Nanobody substitutions against a thioesterase domain-containing protein

The surface covered by this nanobody is a patch of beta strands and adjoining loops on its target, a thioesterase domain-containing protein. All structures and effects described here come from computation, not from experiment.

Target sequence: MHILPIKVYYEDTDAQGVVYYANYLKFFERARTEYLREIGYEQKDLMEQGAIFVVREVAIEFKKPAYLDQQIEVHTRIIKAGKVSFDFTQEVFTDEGNLLCGGIVKCGCLSLKNFKPKALPSKLYQGMKSLL

Starting nanobody: EVQLVESGGGVVQPGRSLRLSCAASGFTLSDHFMHWVRQAPGKGLEWIGYIVTKYSINYNPSLKSLVTISRDDSTNTLYLQMNSLRAEDTAIYYCAKEKYLRGRDPIDLDNFYWGKGTLVTVSS

A model of the two together, with the target as the first chain:
Amino acid sequence: MHILPIKVYYEDTDAQGVVYYANYLKFFERARTEYLREIGYEQKDLMEQGAIFVVREVAIEFKKPAYLDQQIEVHTRIIKAGKVSFDFTQEVFTDEGNLLCGGIVKCGCLSLKNFKPKALPSKLYQGMKSLL
Amino acid sequence: EVQLVESGGGVVQPGRSLRLSCAASGFTLSDHFMHWVRQAPGKGLEWIGYIVTKYSINYNPSLKSLVTISRDDSTNTLYLQMNSLRAEDTAIYYCAKEKYLRGRDPIDLDNFYWGKGTLVTVSS
Repeated sequence: MHILPIKVYYEDTDAQGVVYYANYLKFFERARTEYLREIGYEQKDLMEQGAIFVVREVAIEFKKPAYLDQQIEVHTRIIKAGKVSFDFTQEVFTDEGNLLCGGIVKCGCLSLKNFKPKALPSKLYQGMKSLL
Repeated sequence: EVQLVESGGGVVQPGRSLRLSCAASGFTLSDHFMHWVRQAPGKGLEWIGYIVTKYSINYNPSLKSLVTISRDDSTNTLYLQMNSLRAEDTAIYYCAKEKYLRGRDPIDLDNFYWGKGTLVTVSS
């Protein structure tokens, strides 16, 4: 599991001072990026190997809003690790532990050349599997 | 006061389906990680899966095709649907609530409030 602290900035909010719902997807992406970095893999290294991660499917339940200047946490768990596909659950909590939203993010690995499925680097695949 | 009461266990024939219920009181079920865990006779605890939001659901990979976790927030009730039951699915089935939200290990048996369990016996 990984926890990413995020402070809500003005750019993240809508006219009513709450986080615009689509921006949670950006928070989730940052959290997945940092989780992969923590297990020893950076996005630039994947790109140098001619591959990218893509999001294939997202389903999120929004329970409570987040507000400007609020300190929140994105929690990320790996729940599936295949050779070309991998899935996460991701949740947002306040720093007091209140659940704000959460869901499933289904990902895949593609070739940059032709956008067809490409096997994950072996070390990353094994790292993900060890975290199941 | 946290209370978890499982029900719906009993004797069932192989190949049949069964739905277990877990009535929760003393907290709002949908605000927490909720787990199903089972213990077969003479065996250790086997984690089945968790739910935390409508879409944040994770299963033990070995059981994923046989079980479905759901909940009804209006009745504060957690469910476990089990299909194509086999004799090896005979166990005491527990629902459990995580105590702390900021643990490093999401599946930490010492971090659970446990129900009393319900016995499922799969027998011809």

Numbering runs sequentially along each chain. Target residues are always identified as such; all others belong to the nanobody, whose binding loops are CDR1, CDR2 and CDR3. Each round modifies the running best, initially the starting nanobody, and is compared with it.

1. Do Val52Ala and Asn58Ser weaken or strengthen binding to the target? Result: They weaken predicted binding greatly. In CDR2, Val52 rests against target Glu91 and Asn58 against target Ile79. The variant cannot be placed reliably on the target. Shorter side chains may leave gaps, but the two effects cannot be separated.

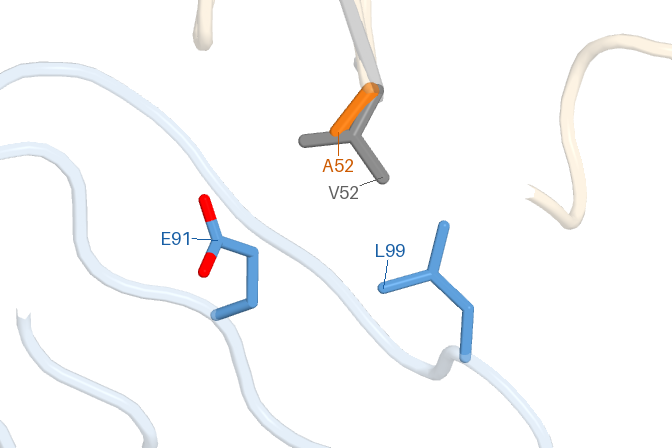
Val52Ala laid onto the earlier pose near target Glu91 and Leu99, with the old side chain gray, the new one orange and target residues blue. Throughout, dashed lines are the polar contacts of just the one model drawn; the text counts only contacts that most of the models share.

2. Is it correct to say that the Lys54Arg and Pro106Lys variant outperforms the running best? Result: Incorrect; it is predicted to underperform badly. Lys54 in CDR2 makes a backbone hydrogen bond to target Glu61, and Pro106 in CDR3 lies against target Arg77. No dependable pose emerges. A lysine at 106 could repel that arginine and relax the loop.

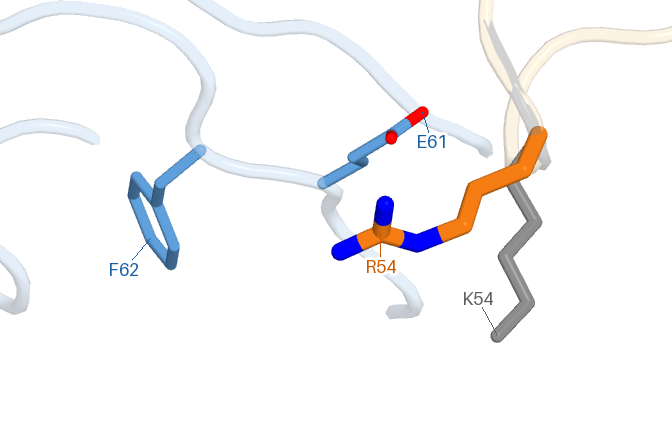
Lys54Arg laid onto the earlier pose, beside target Glu61 and Phe62.

3. Is there any binding benefit from Tyr55Phe with Ser56Arg? Result: None; the pair is a large predicted liability. In CDR2, Tyr55 covers target Ala59, Ile60, Glu61 and Gly103, while Ser56 hydrogen-bonds to target Glu91 and the backbone of target Gly103. The variant's placement is uncertain, perhaps because arginine crowds the space that serine fits.

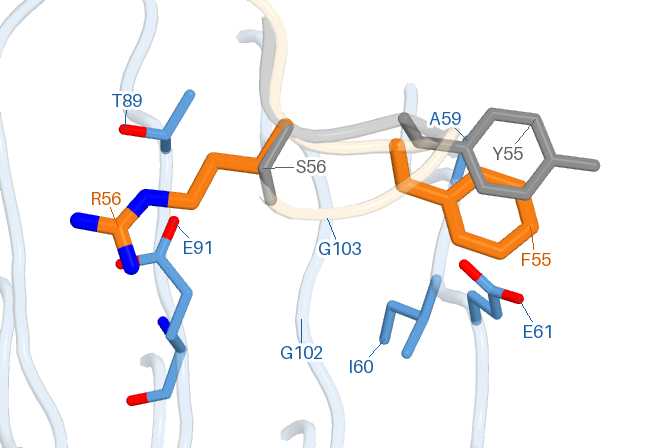
Tyr55Phe and Ser56Arg laid onto the earlier pose, near target Ala59, Glu61, Thr89 and Glu91.

4. With Val52Tyr and Ile57Thr, is binding tightened or loosened? Result: Much loosened, by the look of the model. Val52 sits against target Glu91, whereas Ile57 only grazes target Ile79 and Thr89. There is no trustworthy new pose to inspect, though a tyrosine ring may be too bulky at 52.

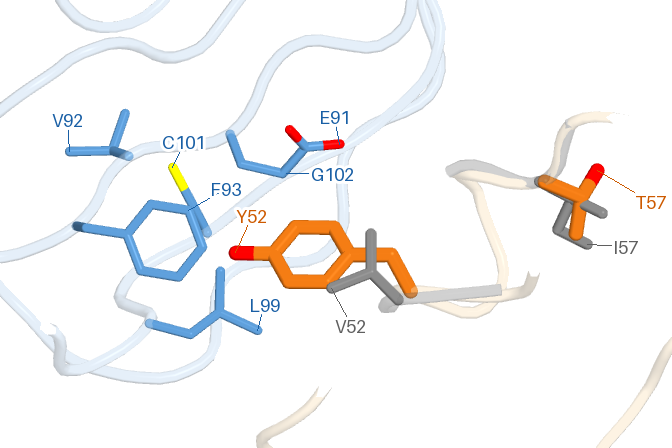
Val52Tyr and Ile57Thr laid onto the earlier pose, near target Glu91, Phe93 and Leu99.

5. Do Tyr50Asn and Arg102Leu weaken or strengthen binding? Result: They sharply weaken computed binding. Tyr50 in CDR2 leans on target Arg77 and hydrogen-bonds to target Thr89; Arg102 in CDR3 forms a salt bridge with target Glu73. Asparagine has less reach and leucine has no charge, so either could explain why no convincing complex forms.

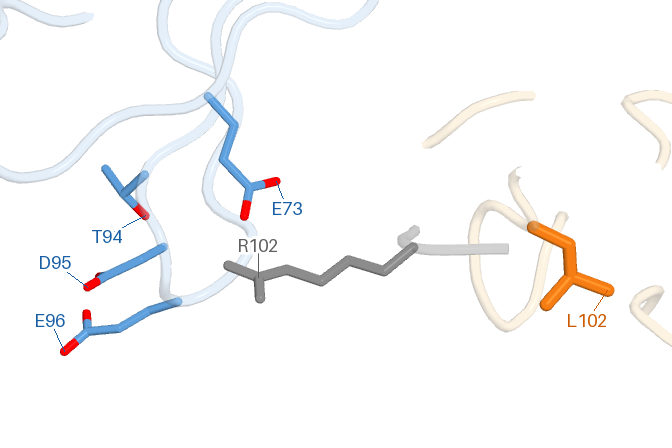
Arg102Leu laid onto the earlier pose, near target Glu73, Asp95 and Glu96.

6. Is it correct to say that Tyr55Ser improves on the running best? Result: Incorrect; its predicted binding falls far short. The tyrosine ring spans target Ala59, Ile60, Glu61 and Gly103, and with serine the model finds no reliable placement. This lone substitution suggests that these strands need a broad side chain across them.

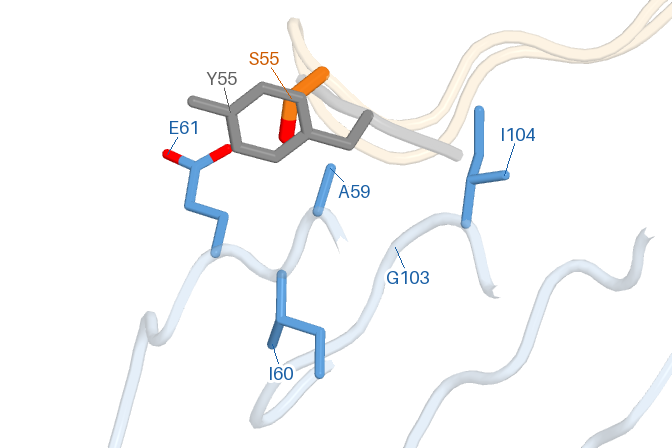
Tyr55Ser beside target Ala59, Ile60, Glu61 and Gly103.

7. Is there any binding benefit from Ser56Ile with Arg104Lys? Result: None; the modelled cost is large. Ser56 hydrogen-bonds to target Glu91 and Gly103, while Arg104 in CDR3 merely brushes target Met1. The new pose is unresolved, but losing serine's hydroxyl seems the likelier cause.

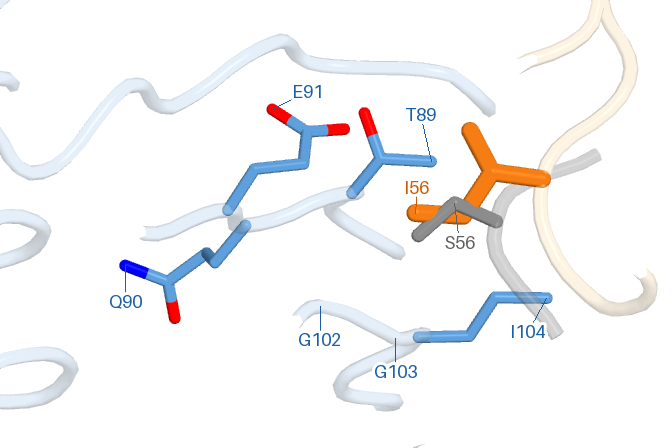
Ser56Ile among target Thr89, Glu91 and Gly103.

8. With Thr53Ile and Arg104Trp, is binding tightened or loosened? Result: Greatly loosened, according to the prediction. Thr53 in CDR2 touches target Glu61 and hydrogen-bonds to the backbone of target Gly102; Arg104 is peripheral. Isoleucine cannot keep that side-chain bond and tryptophan adds bulk, either of which may leave the variant without a clear pose.

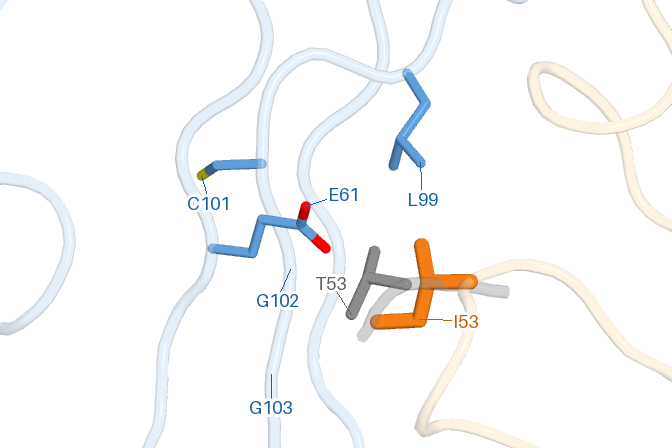
Thr53Ile near target Glu61, Leu99 and Gly102.

9. Do Phe33Tyr and Tyr55Trp weaken or strengthen binding? Result: They strengthen predicted binding greatly, and both enter the running best. In CDR1, Phe33 contacts target Arg77 and Phe93; Tyr33 keeps the latter contact and hydrogen-bonds to target His75. Trp55 extends tyrosine's coverage to target Gly102 and Ile104, plausibly because glycines leave room for a wide ring. The pose shifts: Thr53 and Lys54 lose hydrogen bonds, while Asp31 and His32 gain them with the target loop from Gly97 to Leu99. Neither substitution can take sole credit.

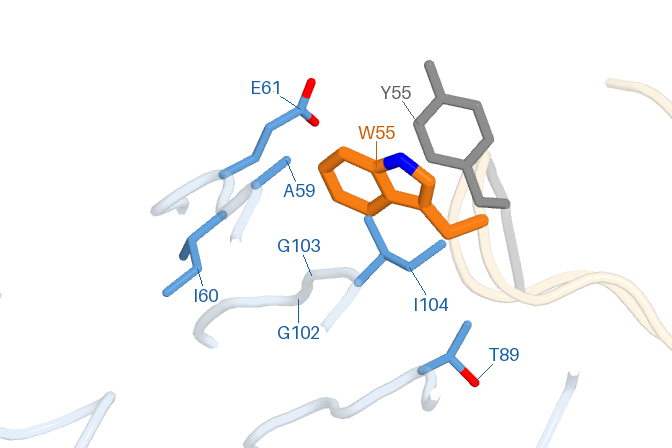
Tyr55Trp with the old binder laid onto the new pose, near target Ala59, Glu61, Gly102, Gly103 and Ile104.

10. Is it correct to say that the Ser56Asp variant outperforms the running best? Result: Correct; it is predicted to bind better and is carried forward. Ser56 touches target Thr89 and hydrogen-bonds to target Glu91. Asp56 lies against both and adds a salt bridge with target Arg77, which now also hydrogen-bonds to Tyr50. Engaging the arginine apparently outweighs the like charge of target Glu91 nearby.

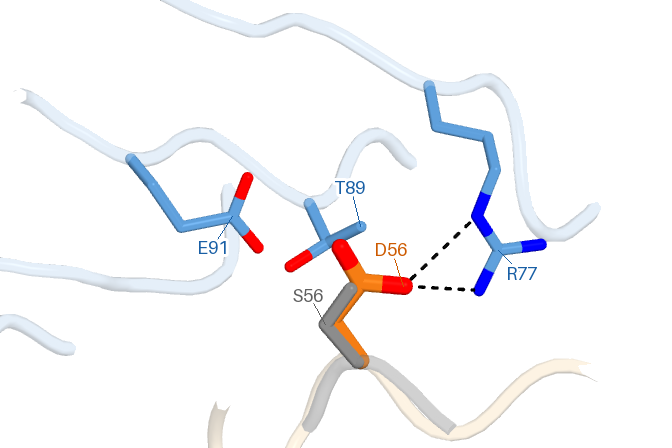
Ser56Asp among target Arg77, Thr89 and Glu91.

11. Is there any binding benefit from Tyr33Phe with Leu101Phe? Result: None; together they are a serious predicted liability. Without its hydroxyl, residue 33 loses target His75 and retains only target Phe93. Leu101 in CDR3 nestles among target His75, Phe93 and Gly97, whereas Phe101 meets only the histidine. Hydrogen bonds elsewhere in CDR1 and CDR3 also disappear, and both substitutions may contribute.

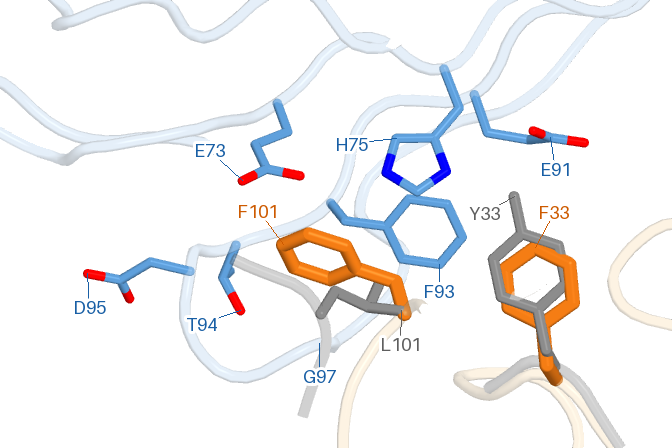
Tyr33Phe and Leu101Phe near target His75, Phe93 and Gly97.

12. With Asp31Gln and Tyr50Phe, is binding tightened or loosened? Result: Loosened, as modelled. Gln31 keeps the backbone hydrogen bond with target Leu99 but gives up aspartate's salt bridges to target Lys63 and Lys64. Phe50 rests on target Arg77 without tyrosine's hydrogen bond. Tyr33 picks up a bond to that arginine, seemingly too little to compensate.

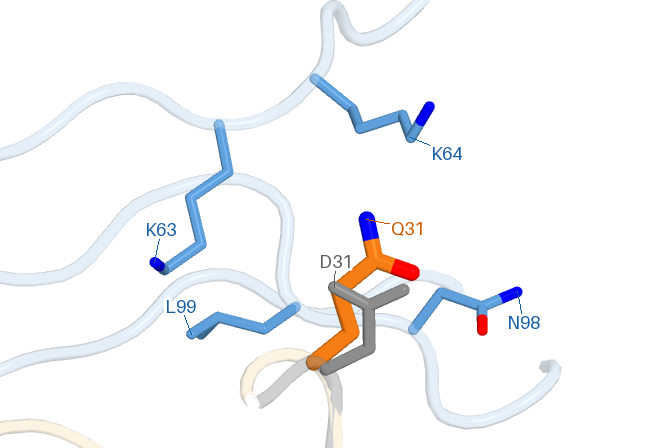
Asp31Gln beside target Lys63, Lys64, Asn98 and Leu99.

13. Does Gly103Tyr in the nanobody's CDR3 weaken or strengthen binding? Result: It weakens expected binding. The glycine's backbone hydrogen-bonds to target Glu73, which the tyrosine hardly reaches. Glycine's flexibility may let the loop take the shape that this bond requires.

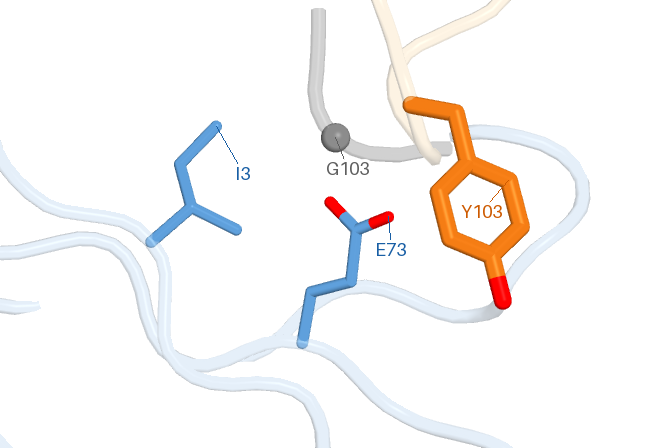
The nanobody's Gly103Tyr near target Ile3 and Glu73.

14. Is it correct to say that Tyr33Asn beats the running best? Result: Incorrect; it is computed to bind far worse. Tyr33 hydrogen-bonds to target His75 and presses against target Phe93, but Asn33 makes no lasting contact. Backbone bonds from Ser30 and the nanobody's Gly103 vanish too. A polar group seems insufficient here without the ring's reach and surface.

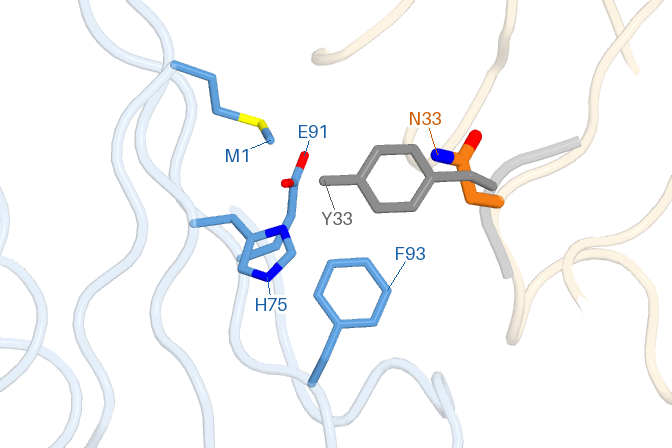
Tyr33Asn near target His75, Glu91 and Phe93.

15. Is there any binding benefit from His32Ala with Val52Pro? Result: None; predicted binding suffers heavily. His32 hydrogen-bonds to target Asn98 and the backbone of target Gly97, and Val52 abuts target Glu91 and Phe93. The variant has no credible pose. Alanine removes the polar ring and proline may distort CDR2, so either could be responsible.

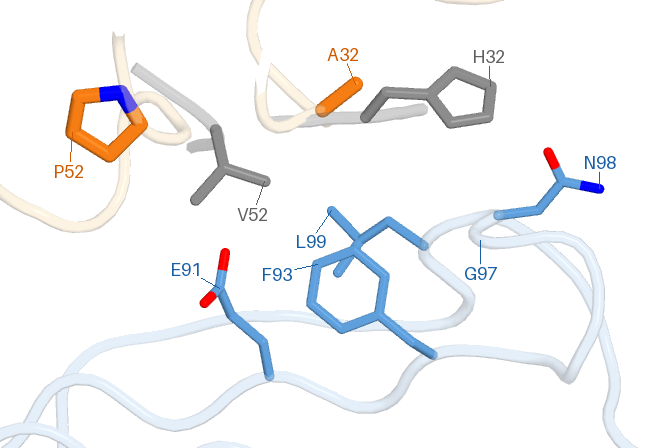
His32Ala and Val52Pro near target Glu91, Phe93, Gly97 and Asn98.

16. With Asn58Asp and Glu98Thr, is binding tightened or loosened? Result: Tightened, by the look of the model, and both join the running best. Asn58 already lies against target Arg77, and Asp58 adds a salt bridge to it. Glu98 in CDR3 skims target Gly97, while Thr98 has no stable contact; nearby, Tyr100 and Leu101 gain contacts with target Glu96 and Glu73, respectively. The salt bridge is a plausible cause, but neither substitution is tested alone.

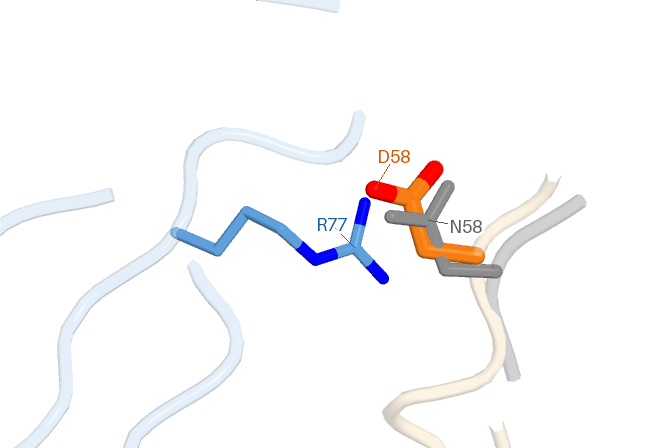
Asn58Asp beside target Arg77.

17. Do Lys54Arg and Asp56Asn weaken or strengthen binding? Result: Neither; predicted binding is about steady, and the running best stands. Arg54 preserves lysine's salt bridge with target Glu61. Asn56 trades the salt bridge with target Arg77 for hydrogen bonds to target Arg77 and Glu91. Tolerance of Arg54 points toward Pro106Lys as the trouble in round 2, although the surrounding design differs.

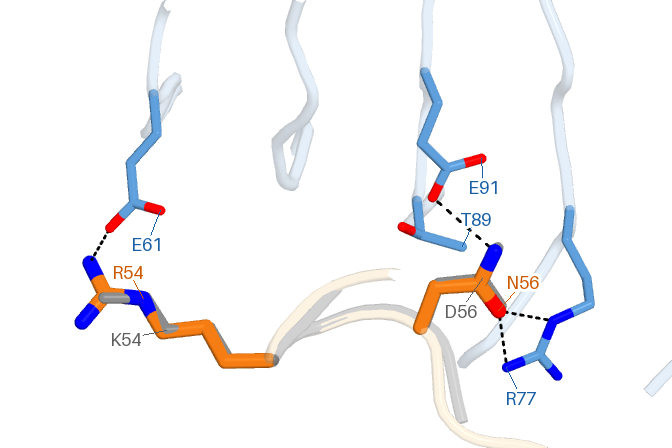
Lys54Arg and Asp56Asn near target Glu61, Arg77, Thr89 and Glu91.

18. Is it correct to say that Asp56Asn alone outperforms the running best? Result: Incorrect; predicted performance is on par, so Asp56 stays. Asparagine again hydrogen-bonds to target Arg77 and Glu91. Losing the salt bridge may be balanced by these bonds and by relief from the like charge, suggesting that polar contact matters more here than charge itself.

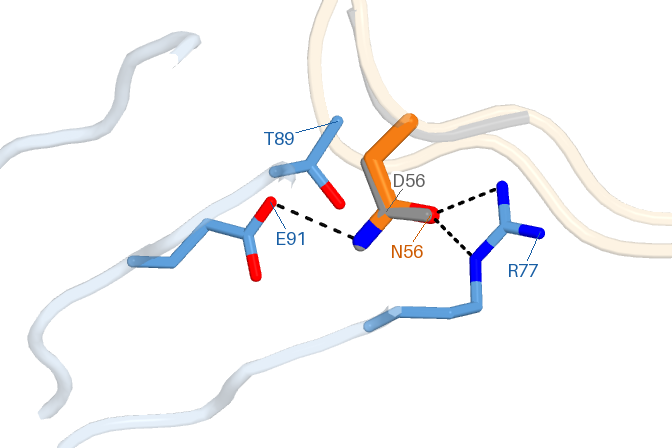
Asp56Asn among target Arg77, Thr89 and Glu91.

The best design overall comes from round 16 and carries Phe33Tyr, Tyr55Trp, Ser56Asp, Asn58Asp and Glu98Thr. It is predicted to bind far better than the starting nanobody, with a confidently modelled interface.

Final nanobody: EVQLVESGGGVVQPGRSLRLSCAASGFTLSDHYMHWVRQAPGKGLEWIGYIVTKWDIDYNPSLKSLVTISRDDSTNTLYLQMNSLRAEDTAIYYCAKTKYLRGRDPIDLDNFYWGKGTLVTVSS

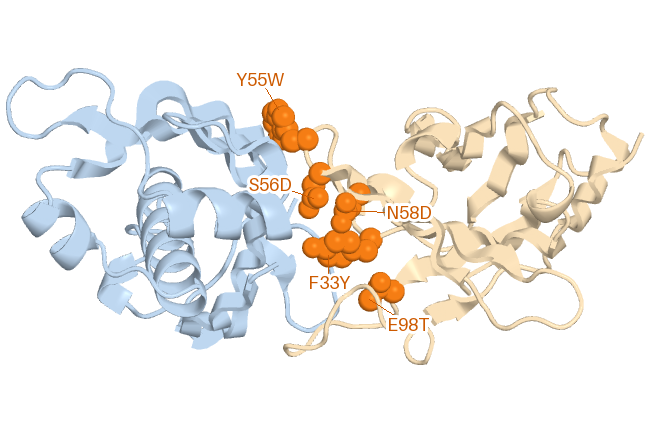
The whole final complex, with the target pale blue, the nanobody pale orange and side chains that differ from the start as orange spheres.

For this target, the predictions favor aromatic anchors surrounded by well-matched polar groups. Tyrosine at 33 reaches target His75 and Phe93, and a broad ring at 55, tryptophan in the best design, covers the strands around target Ala59 and Gly103. Target Arg77 is met by Tyr50, Asp58 and either aspartate or asparagine at 56. Asp31 complements target Lys63 and Lys64, while lysine or arginine at 54 pairs with target Glu61. In CDR3, the favored design keeps Leu101 against target Phe93 and glycine at 103 for a backbone bond to target Glu73.

The predictions argue most directly against small polar residues at 33 or 55 and tyrosine at 103. With less certainty, because the substitutions come in pairs, they also disfavor arginine or isoleucine at 56, phenylalanine at 101, lysine at 106, and the replacements tried for Asp31, His32, Tyr50, Val52, Thr53 and Arg102.